Student: The target is the flagellar brake protein YcgR from Thauera aminoaromatica: MAELSTPSPASPAPLDGGRGDELEKFTLRGARQILQLLQDLITHRGLITAHTGGGHSFMTAVLKVDEERGRVVLDPSPDPQANRRALAAPRLTCVTQLDGIRIQFPLVGLGEGQDKGRPALFAPLPAEMLRLQRREFYRLQVPLAHELSCLLKAEDLARKPVEVSARVIDIGAGGVAVVVPTGAAEFVIGGTLPACRLALPDGEPIELDLEVRNLNRQTQRNGTEQLRVGLRFAALPRAADTRIQRYIFKTERALNAKARGGL

The starting nanobody, numbered sequentially like the target, is: DVQLVESGGGLVQAGGSLRLSCAASGFTFSSYAMYWGRQAPGKGREWVSGISSSGGSTAYASSVKGRFTISRDNAKNTLYLQMNNLKPEDTALYYCAKQDWYSGEFPYWGQGTQVTVSS

This is the structural model for those sequences.
């Protein structure tokens, strides 16, 4: 029996991320493609959220791919209960990002064991991996030098309207993620922030309505606490969408030109 | 350590009202946004409503907006859901939830309270 769990309004996008037949063209089923994508996750040290069902998940990583035995090796959770839930689950749904692109794959037949004398989780290579290289799912990591900000119209702890200038850390066709100092404003998942202003490098700020999709506390290396707020564009005017896509496109090309130049 | 105990469910006729309560302990209740979710028989889980830590901001699923009112009493460490004009499709097990700010997940901490709306 699956454990009862809390409903989650800020869960990652559904496993299929949309309609099933629309996702088929983003689904990798070739063994070489799957091995390469898993190796890329290892090389980039990508953190993976592994969903065990019932609203439970844990953080993990692919430690290595054992090509000879046809299996992946995963980092176990430090929480023994999370490991027991993972081992009991009929499948593990793994979700991560690679260079702003959402990666999603199932693992079935999870077992525990040892890898070089250390506890590890093992599973057969996935039969498929979803790589959502598509405008709606792509999230550009905003370079710090761009200093993108979004002026949020929210409420403070005294229930009074406040405007908070929030630094944009990633941006995609469907929304932004921002950071604010802890305590600067109150947010609730599902709440709407009307008439916010997104400041792109060119032109006037874009006025847009935002919906809060997720909230996370983050501790920076210097010990400072920030609140990461995931925001969805609620009704994006076409002109605003065009400006956002242009920014993403130009920035992505500039970043790719640097990567090619270093070859 | 975190405990959330739901109460106030029951059997009610369509058009009726119920008020759910969630008693919270084991954390600083006034520092967290709180949420109600529900799961109907044979359906997936859905979010119903959320309220900010001070109570100043609220959010509702479109299916309940205008009929349900979320509230909190931080002095009593209690979350409420006033449900009016109940419909048979509101029949579900109702849970309150607290977010784990570090992981962003919502672990369940109570058993839920059953709401059954008859035609």
């Amino acid at each position: 029996m699956a454990e009862l769990s809390t409903p989650s309004p800020a869960s990652p996008a559904p496993l299929d991320g949309g309609r099933g037949d629309e996702l088929e063209k983003f689904t990798l089923r070739g063994a070489r493609q799957i091995l390469q994508l898993l190796q890329d996750l290892i090389t980039h040290r990508g953190l993976i959220t592994a969903h065990t069902g019932g609203g439970h998940s844990f953080m993990t990583a692919v430690l290595k791919v054992d090509e000879e035995r046809g299996r992946v090796v995963l980092d176990p959770s430090p929480d023994p209960q999370a490991n027991r839930r993972a081992l009991a689950a009929p499948r593990l749904t793994c979700v991560t990002q690679l260079d702003g692109i959402r990666i999603q794959f199932p693992l079935v037949g999870l077992g525990e064991g040892q890898d070089k004398g250390r506890p590890a989780l093992f599973a057969p290579l996935p039969a498929e991996m979803l790589r959502l290289q598509r405008r709606e799912f792509y999230r550009l990591q905003v370079p710090l030098a761009h200093e993108l900000s979004c002026l949020l119209k929210a409420e403070d702890l005294a229930r009074k309207p406040v405007e908070v200038s929030a630094r944009v850390i990633d941006i995609g066709a469907g929304g932004v993620a921002v950071v604010v100092p802890t305590g600067a404003a109150e947010f609730v998942i599902g709440g709407t922030l009307p008439a916010c202003r997104l400041a792109l490098p060119d032109g006037e700020p874009i006025e847009l309505d935002l919906e809060v999709r997720n909230l996370n506390r983050q501790t920076q290396r210097n010990g400072t606490e920030q609140l990461r707020v995931g925001l969805r564009f609620a009704a994006l005017p076409r002109a605003a969408d065009t400006r956002i896509q242009r920014y993403i496109f130009k920035t992505e090309r500039a970043l790719n030109a640097k990567a090619r130049g270093g070859l | 350590d975190v405990q959330l105990v739901e109460s106030g469910g029951g059997l009610v006729q369509a058009g009726g009202s119920l008020r759910l309560s969630c008693a919270a302990s084991g954390f600083t209740f006034s520092s967290y946004a709180m949420y109600w979710g529900r799961q109907a028989p044979g359906k997936g889980r859905e979010w119903v409503s959320g309220i900010s830590s001070s109570g100043g901001s609220t959010a509702y699923a479109s299916s309940v907006k205008g009929r349900f009112t979320i509230s909190r009493d931080n002095a009593k460490n209690t979350l409420y859901l006033q449900m009016n004009n109940l419909k048979p499709e509101d029949t579900a097990l109702y849970y309150c939830a607290k977010q784990d700010w570090y992981s962003g997940e919502f672990p369940y901490w109570g058993q839920g309270t059953q709401v059954t709306v008859s035609s």

Tutor: All the structures and binding effects here, however plausible, are computed rather than measured.

Student: What does S54G/G104S do? Binder S54, in CDR2, hydrogen-bonds to target E186 through its side chain, and to R159 and E186 through its backbone. G104, in CDR3, grazes target L215 and N216.

Tutor: Predicted binding is much weaker. The variant has no reliable placement on the target, so contacts cannot show which replacement is responsible.

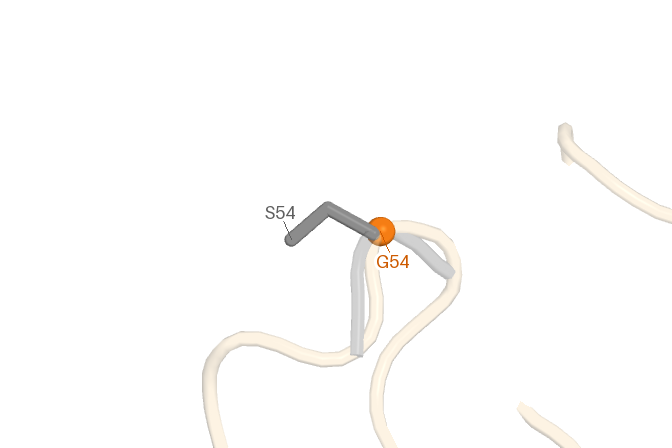
S54G, with the parent overlaid on the new pose; close-ups show old side chains in gray, new ones in orange and target residues, when near enough, in blue. Each close-up shows one of several predicted models, with close polar atoms joined by dashes; the discussion ignores those that don't recur across predictions.

Student: And S54G/D100T/Y102E? In CDR3, D100 has no steady contact, while Y102 brushes target N216 and R217.

Tutor: This is a far poorer predicted binder. Again no dependable pose emerges, leaving the cause open.

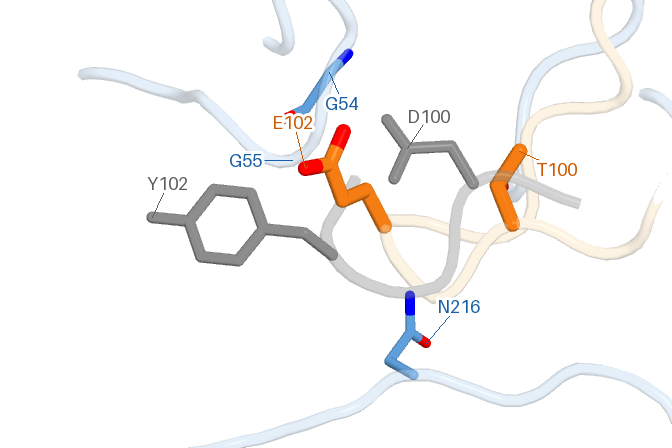
Y102E and D100T, parent overlaid, near target G54, G55 and N216.

Student: What about S54G/D100E, removing the hydroxyl that bonds to target E186 and lengthening the unengaged acid?

Tutor: The modelled interaction gets weaker. In a shifted pose, binder G54 keeps a backbone bond to target E186 and binder S53 gains one, but position 54 loses its side-chain bond and its link to target R159. E100 finds no steady partner. The lost bonds may matter, though neither replacement is isolated.

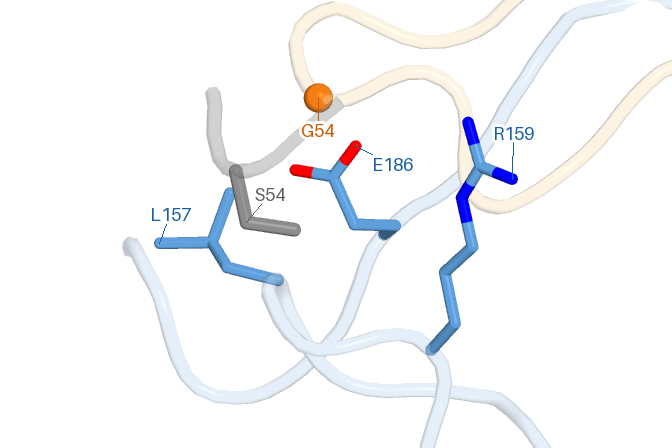
S54G beside target L157, R159 and E186.

Student: How does W101Y/E105S fare? In CDR3, W101 lies against target L215, R217 and L227 and pairs backbones with R217. Binder E105 only skims target H51.

Tutor: It is predicted to stabilize the complex and becomes the parent. The pose shifts, yet Y101 keeps the same packing partners and backbone bond, while S105 has no lasting contact. A smaller aromatic ring apparently suffices against the two leucines and the arginine, but these contacts do not explain the gain.

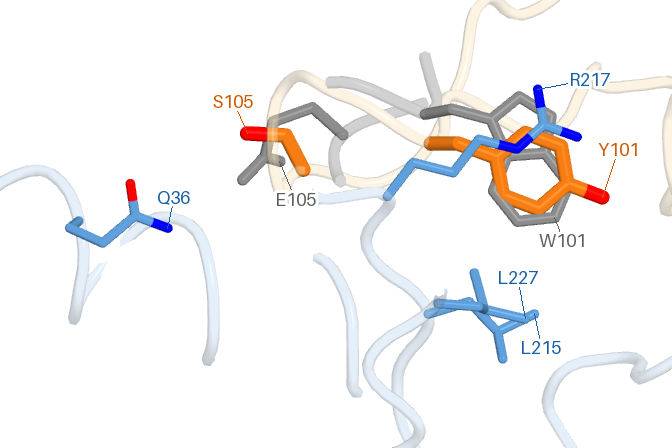
W101Y and E105S, parent overlaid, with target Q36, L215, R217 and L227.

Student: What happens with Y35F/G56Y? Y35, in CDR1, rests on target V188 and I189 and hydrogen-bonds to the I189 backbone. G56, in CDR2, lightly touches target E155 and R159.

Tutor: The pair is expected to hurt considerably. The binder docks differently, with Y56 packing against and hydrogen-bonding to target R159, and F35 making no steady contact. Phenylalanine lacks the hydroxyl for the I189 bond, which may release an anchor, although bulk at 56 could also displace the binder.

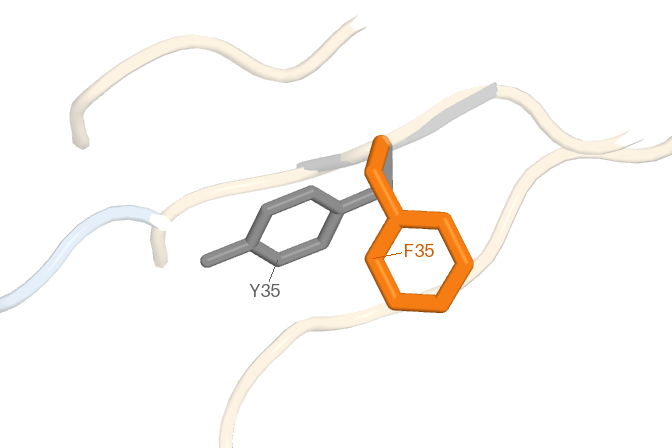
Y35F, parent overlaid, with no target residue near enough to draw.

Student: And Y35M/G55D/Y101E? Both tyrosines sit on the target's hydrophobic patches, and binder G55, in CDR2, grazes target R159.

Tutor: The modelled interaction gets much weaker, with no trustworthy pose. Removing two rings and offering a charge to a leucine patch is a plausible cause, but the three effects cannot be separated.

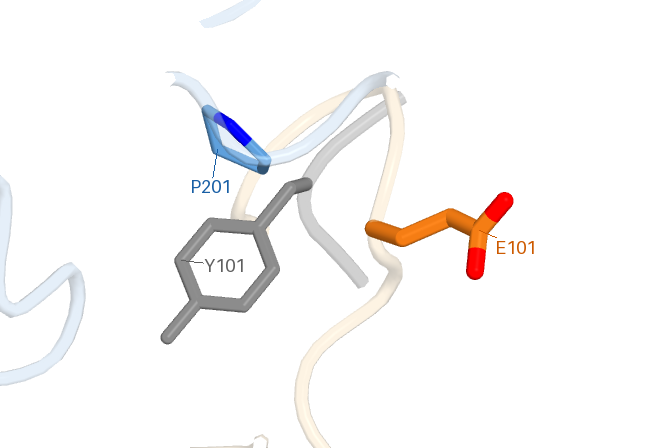
Y101E, parent overlaid, near target P201.

Student: What of S54G/Y102E/S103W? In this parent, S54 still bonds to target R159 and E186, Y102 leans on target R217, and S103, in CDR3, has no regular partner.

Tutor: This variant is a better predicted binder, and all three replacements carry forward. The pose shifts. E102 bonds through its backbone to target N216, and W103 lies against target Q97 and R102. Binder G54 keeps its backbone bond to target E186, while binder S53 loses its bond there. New backbone bonds join binder G55 to target R159 and E186, and binder S31 to target R217. Glycine may let CDR2 settle around E186, but S54G and Y102E also appear in poorer variants, so their value seems to depend on context.

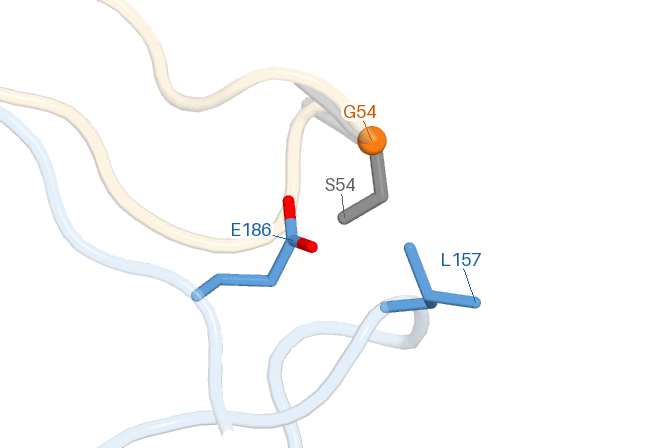
S54G, parent overlaid, with target L157 and E186.

Student: How about Q99T/S105T? In CDR3, Q99 packs against target L215, and S105 just reaches target I189.

Tutor: It is predicted to destabilize the complex greatly. The binder adopts another pose, where T99 has no steady contact and T105 hydrogen-bonds to target R102 and touches target Q104. Short, branched threonine may be unable to reach L215 as glutamine does.

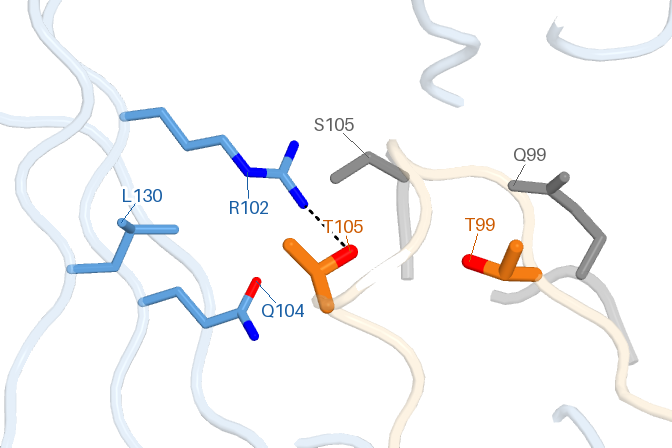
S105T and Q99T, parent overlaid, with target R102, Q104 and L130.

Student: And G54K/F106M? Binder G54 has its backbone bond to target E186, and F106, in CDR3, brushes target P14.

Tutor: Predicted binding is far weaker. In a shifted pose, M106 packs along target P12 through L15 and against I189, binder Q39 reaches target M1 and A2, and the K54 backbone bonds to target R159. However, binder positions 52 and 54 lose target E186, and binder S31 loses target R217. The added contacts near the target's N-terminus seemingly cannot make up for those losses.

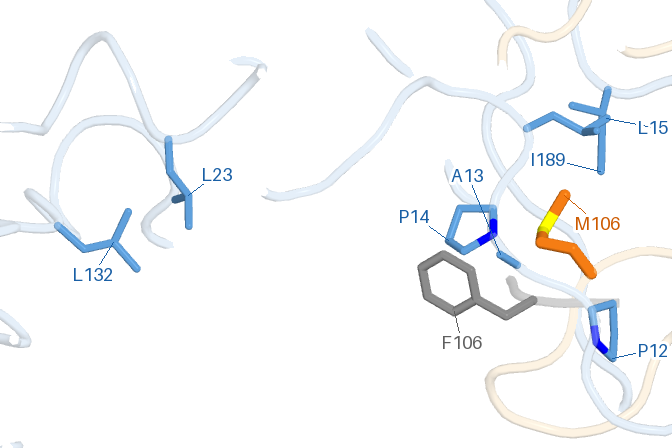
F106M among target P12, A13, P14, L15 and I189.

Student: What does D100T/S105T do? Binder D100 now grazes target R102 and L215, and S105 skims target I189.

Tutor: It makes a much poorer predicted binder. The docking changes, and neither threonine holds a contact. Such light original contacts explain little; two branched side chains might alter the shape of CDR3.

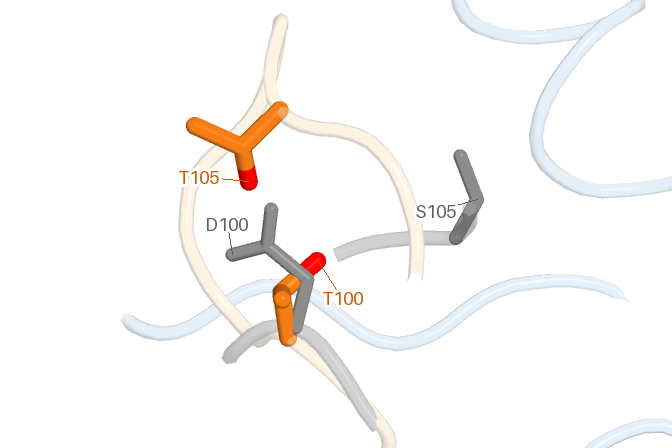
S105T and D100T, parent overlaid, with no target residue close enough to show.

Student: What about W103S/P107S? Binder W103 rests on target Q97 and R102, while P107, in CDR3, lightly touches target A13 and P14.

Tutor: The modelled interaction gets stronger, making this the parent. The pose shifts, with S103 only brushing target L15 and N216, and S107 grazing target A13. Those contacts do not account for the gain. Perhaps removing proline frees the loop, since binder S105 now hydrogen-bonds to the backbone of target P14 and E102 packs against target H51.

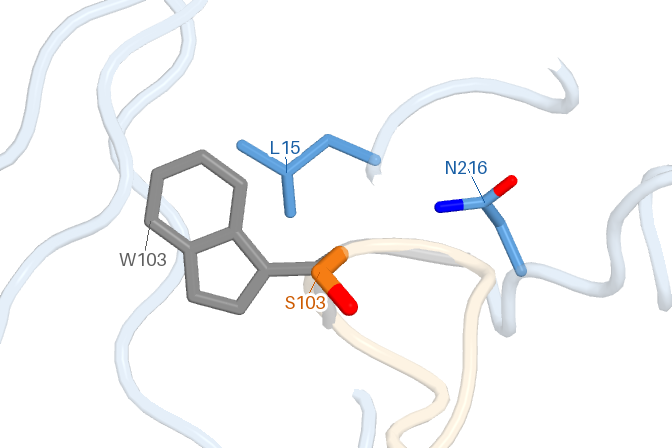
W103S, parent overlaid, near target L15 and N216.

Student: And E102D/S103W/S105Y? Besides touching target H51, E102 has its backbone bond to target N216; S103 and S105 have the contacts you just described.

Tutor: Predicted binding is about the same, so the parent stays. With a shift in pose, D102 keeps the N216 bond but loses H51. W103 lies against target P14, R102 and L132, and Y105 trades the P14 bond for packing against target R134. The gains and losses may roughly cancel.

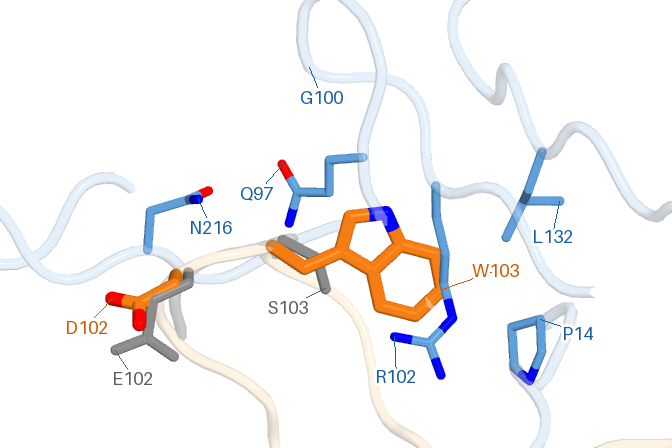
S103W and E102D, parent overlaid, with target P14, Q97, R102, L132 and N216.

Student: How does S103W/S105Q/S107P compare? Of these binder serines, S105 bonds to target P14, while S103 skims target L15 and N216, and S107 target A13.

Tutor: It is expected to hurt. The pose moves, W103 meets target V95 and Q97, Q105 bonds to target R134 instead of P14, and P107 brushes target L15. Restoring proline may restrict the loop unfavorably, though it is not tested alone.

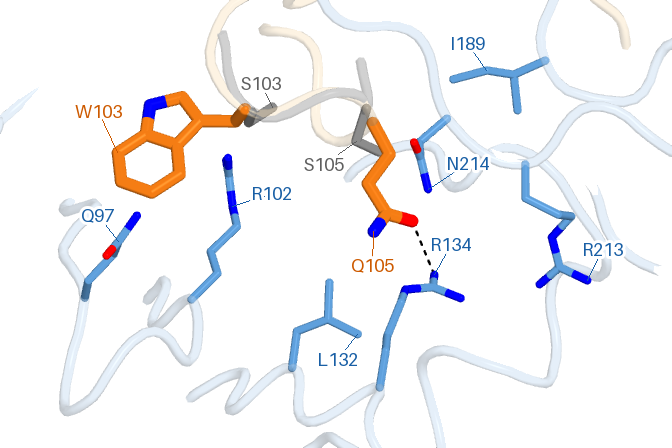
S105Q and S103W, parent overlaid, with target residues including Q97, R102 and R134.

Student: And S103W/S105D/S107P, at the same serines, with an acid replacing the one bonded to target P14?

Tutor: Predicted binding is weaker here too. In the shifted pose, W103 covers target V95, Q97 and R102, D105 only grazes target R134 and I189, and P107 has no steady partner. Again, tryptophan packing seems not to offset the proline or the lost P14 bond.

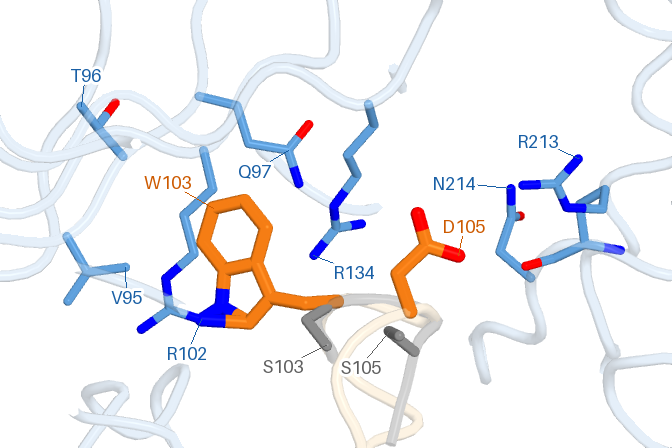
S103W and S105D, parent overlaid, with target residues including V95, Q97, R102 and R134.

Student: What happens with T58E/S105T? T58, in CDR2, lightly touches target R159 and V188, and S105 has its bond to target P14.

Tutor: The modelled interaction is essentially unchanged, and the parent is kept. E58 packs against target R159 and forms a salt bridge with it, while T105 loses the P14 bond and merely skims target I189. The two effects may offset each other, or both may be small.

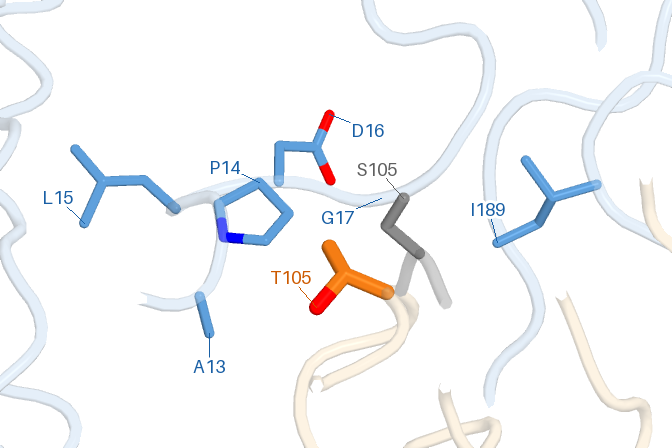
S105T near target A13, P14, L15 and I189.

Student: Which design comes out best overall?

Tutor: The one carrying S54G/W101Y/Y102E/E105S/P107S, with position 103 back to serine. It is a far better predicted binder than the start, with a confidently modelled interface: DVQLVESGGGLVQAGGSLRLSCAASGFTFSSYAMYWGRQAPGKGREWVSGISSGGGSTAYASSVKGRFTISRDNAKNTLYLQMNNLKPEDTALYYCAKQDYESGSFSYWGQGTQVTVSS

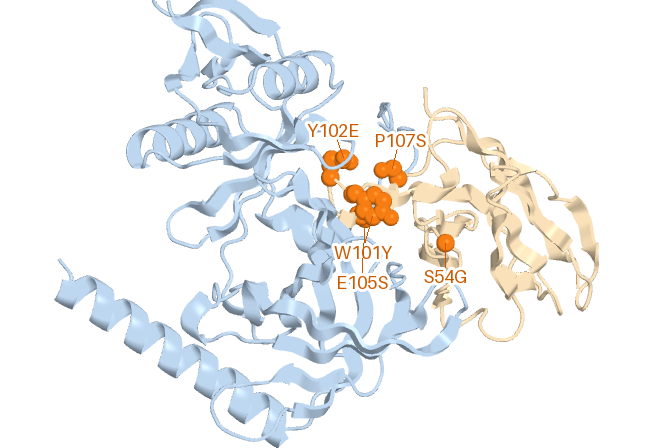
The whole final complex, with the target pale blue, the binder pale orange and side chains that differ from the start as orange spheres.

Student: So what does this target want from a binder?

Tutor: The replacements always come in groups, so individual preferences are inferences. The predictions favor aromatic rings on two hydrophobic patches: tyrosine at binder 35, covering target V188 and I189 with its hydroxyl bonded to the backbone, and tyrosine or tryptophan at 101, against target L215, R217 and L227. Glutamine at 99 adds packing and a hydrogen bond to target L215.

They also favor small CDR2 residues, with binder S52 and the backbones of glycines 54 to 56 bonding to target E186. In CDR3, the backbones of Y101, E102 and G104 bond along target L215 to R217, F106 lies against target A13 and I189, and serine suits 105 and 107, although 105 tolerates alternatives.

The predictions argue against variants that remove Y35, put an acid at 101 or lysine at 54, place threonine at 99 or 100, or restore proline at 107. Extra contacts, such as those of tryptophan at 103, bring no consistent predicted gain, so preserving the two aromatic anchors and the bonds around target E186 appears to matter more.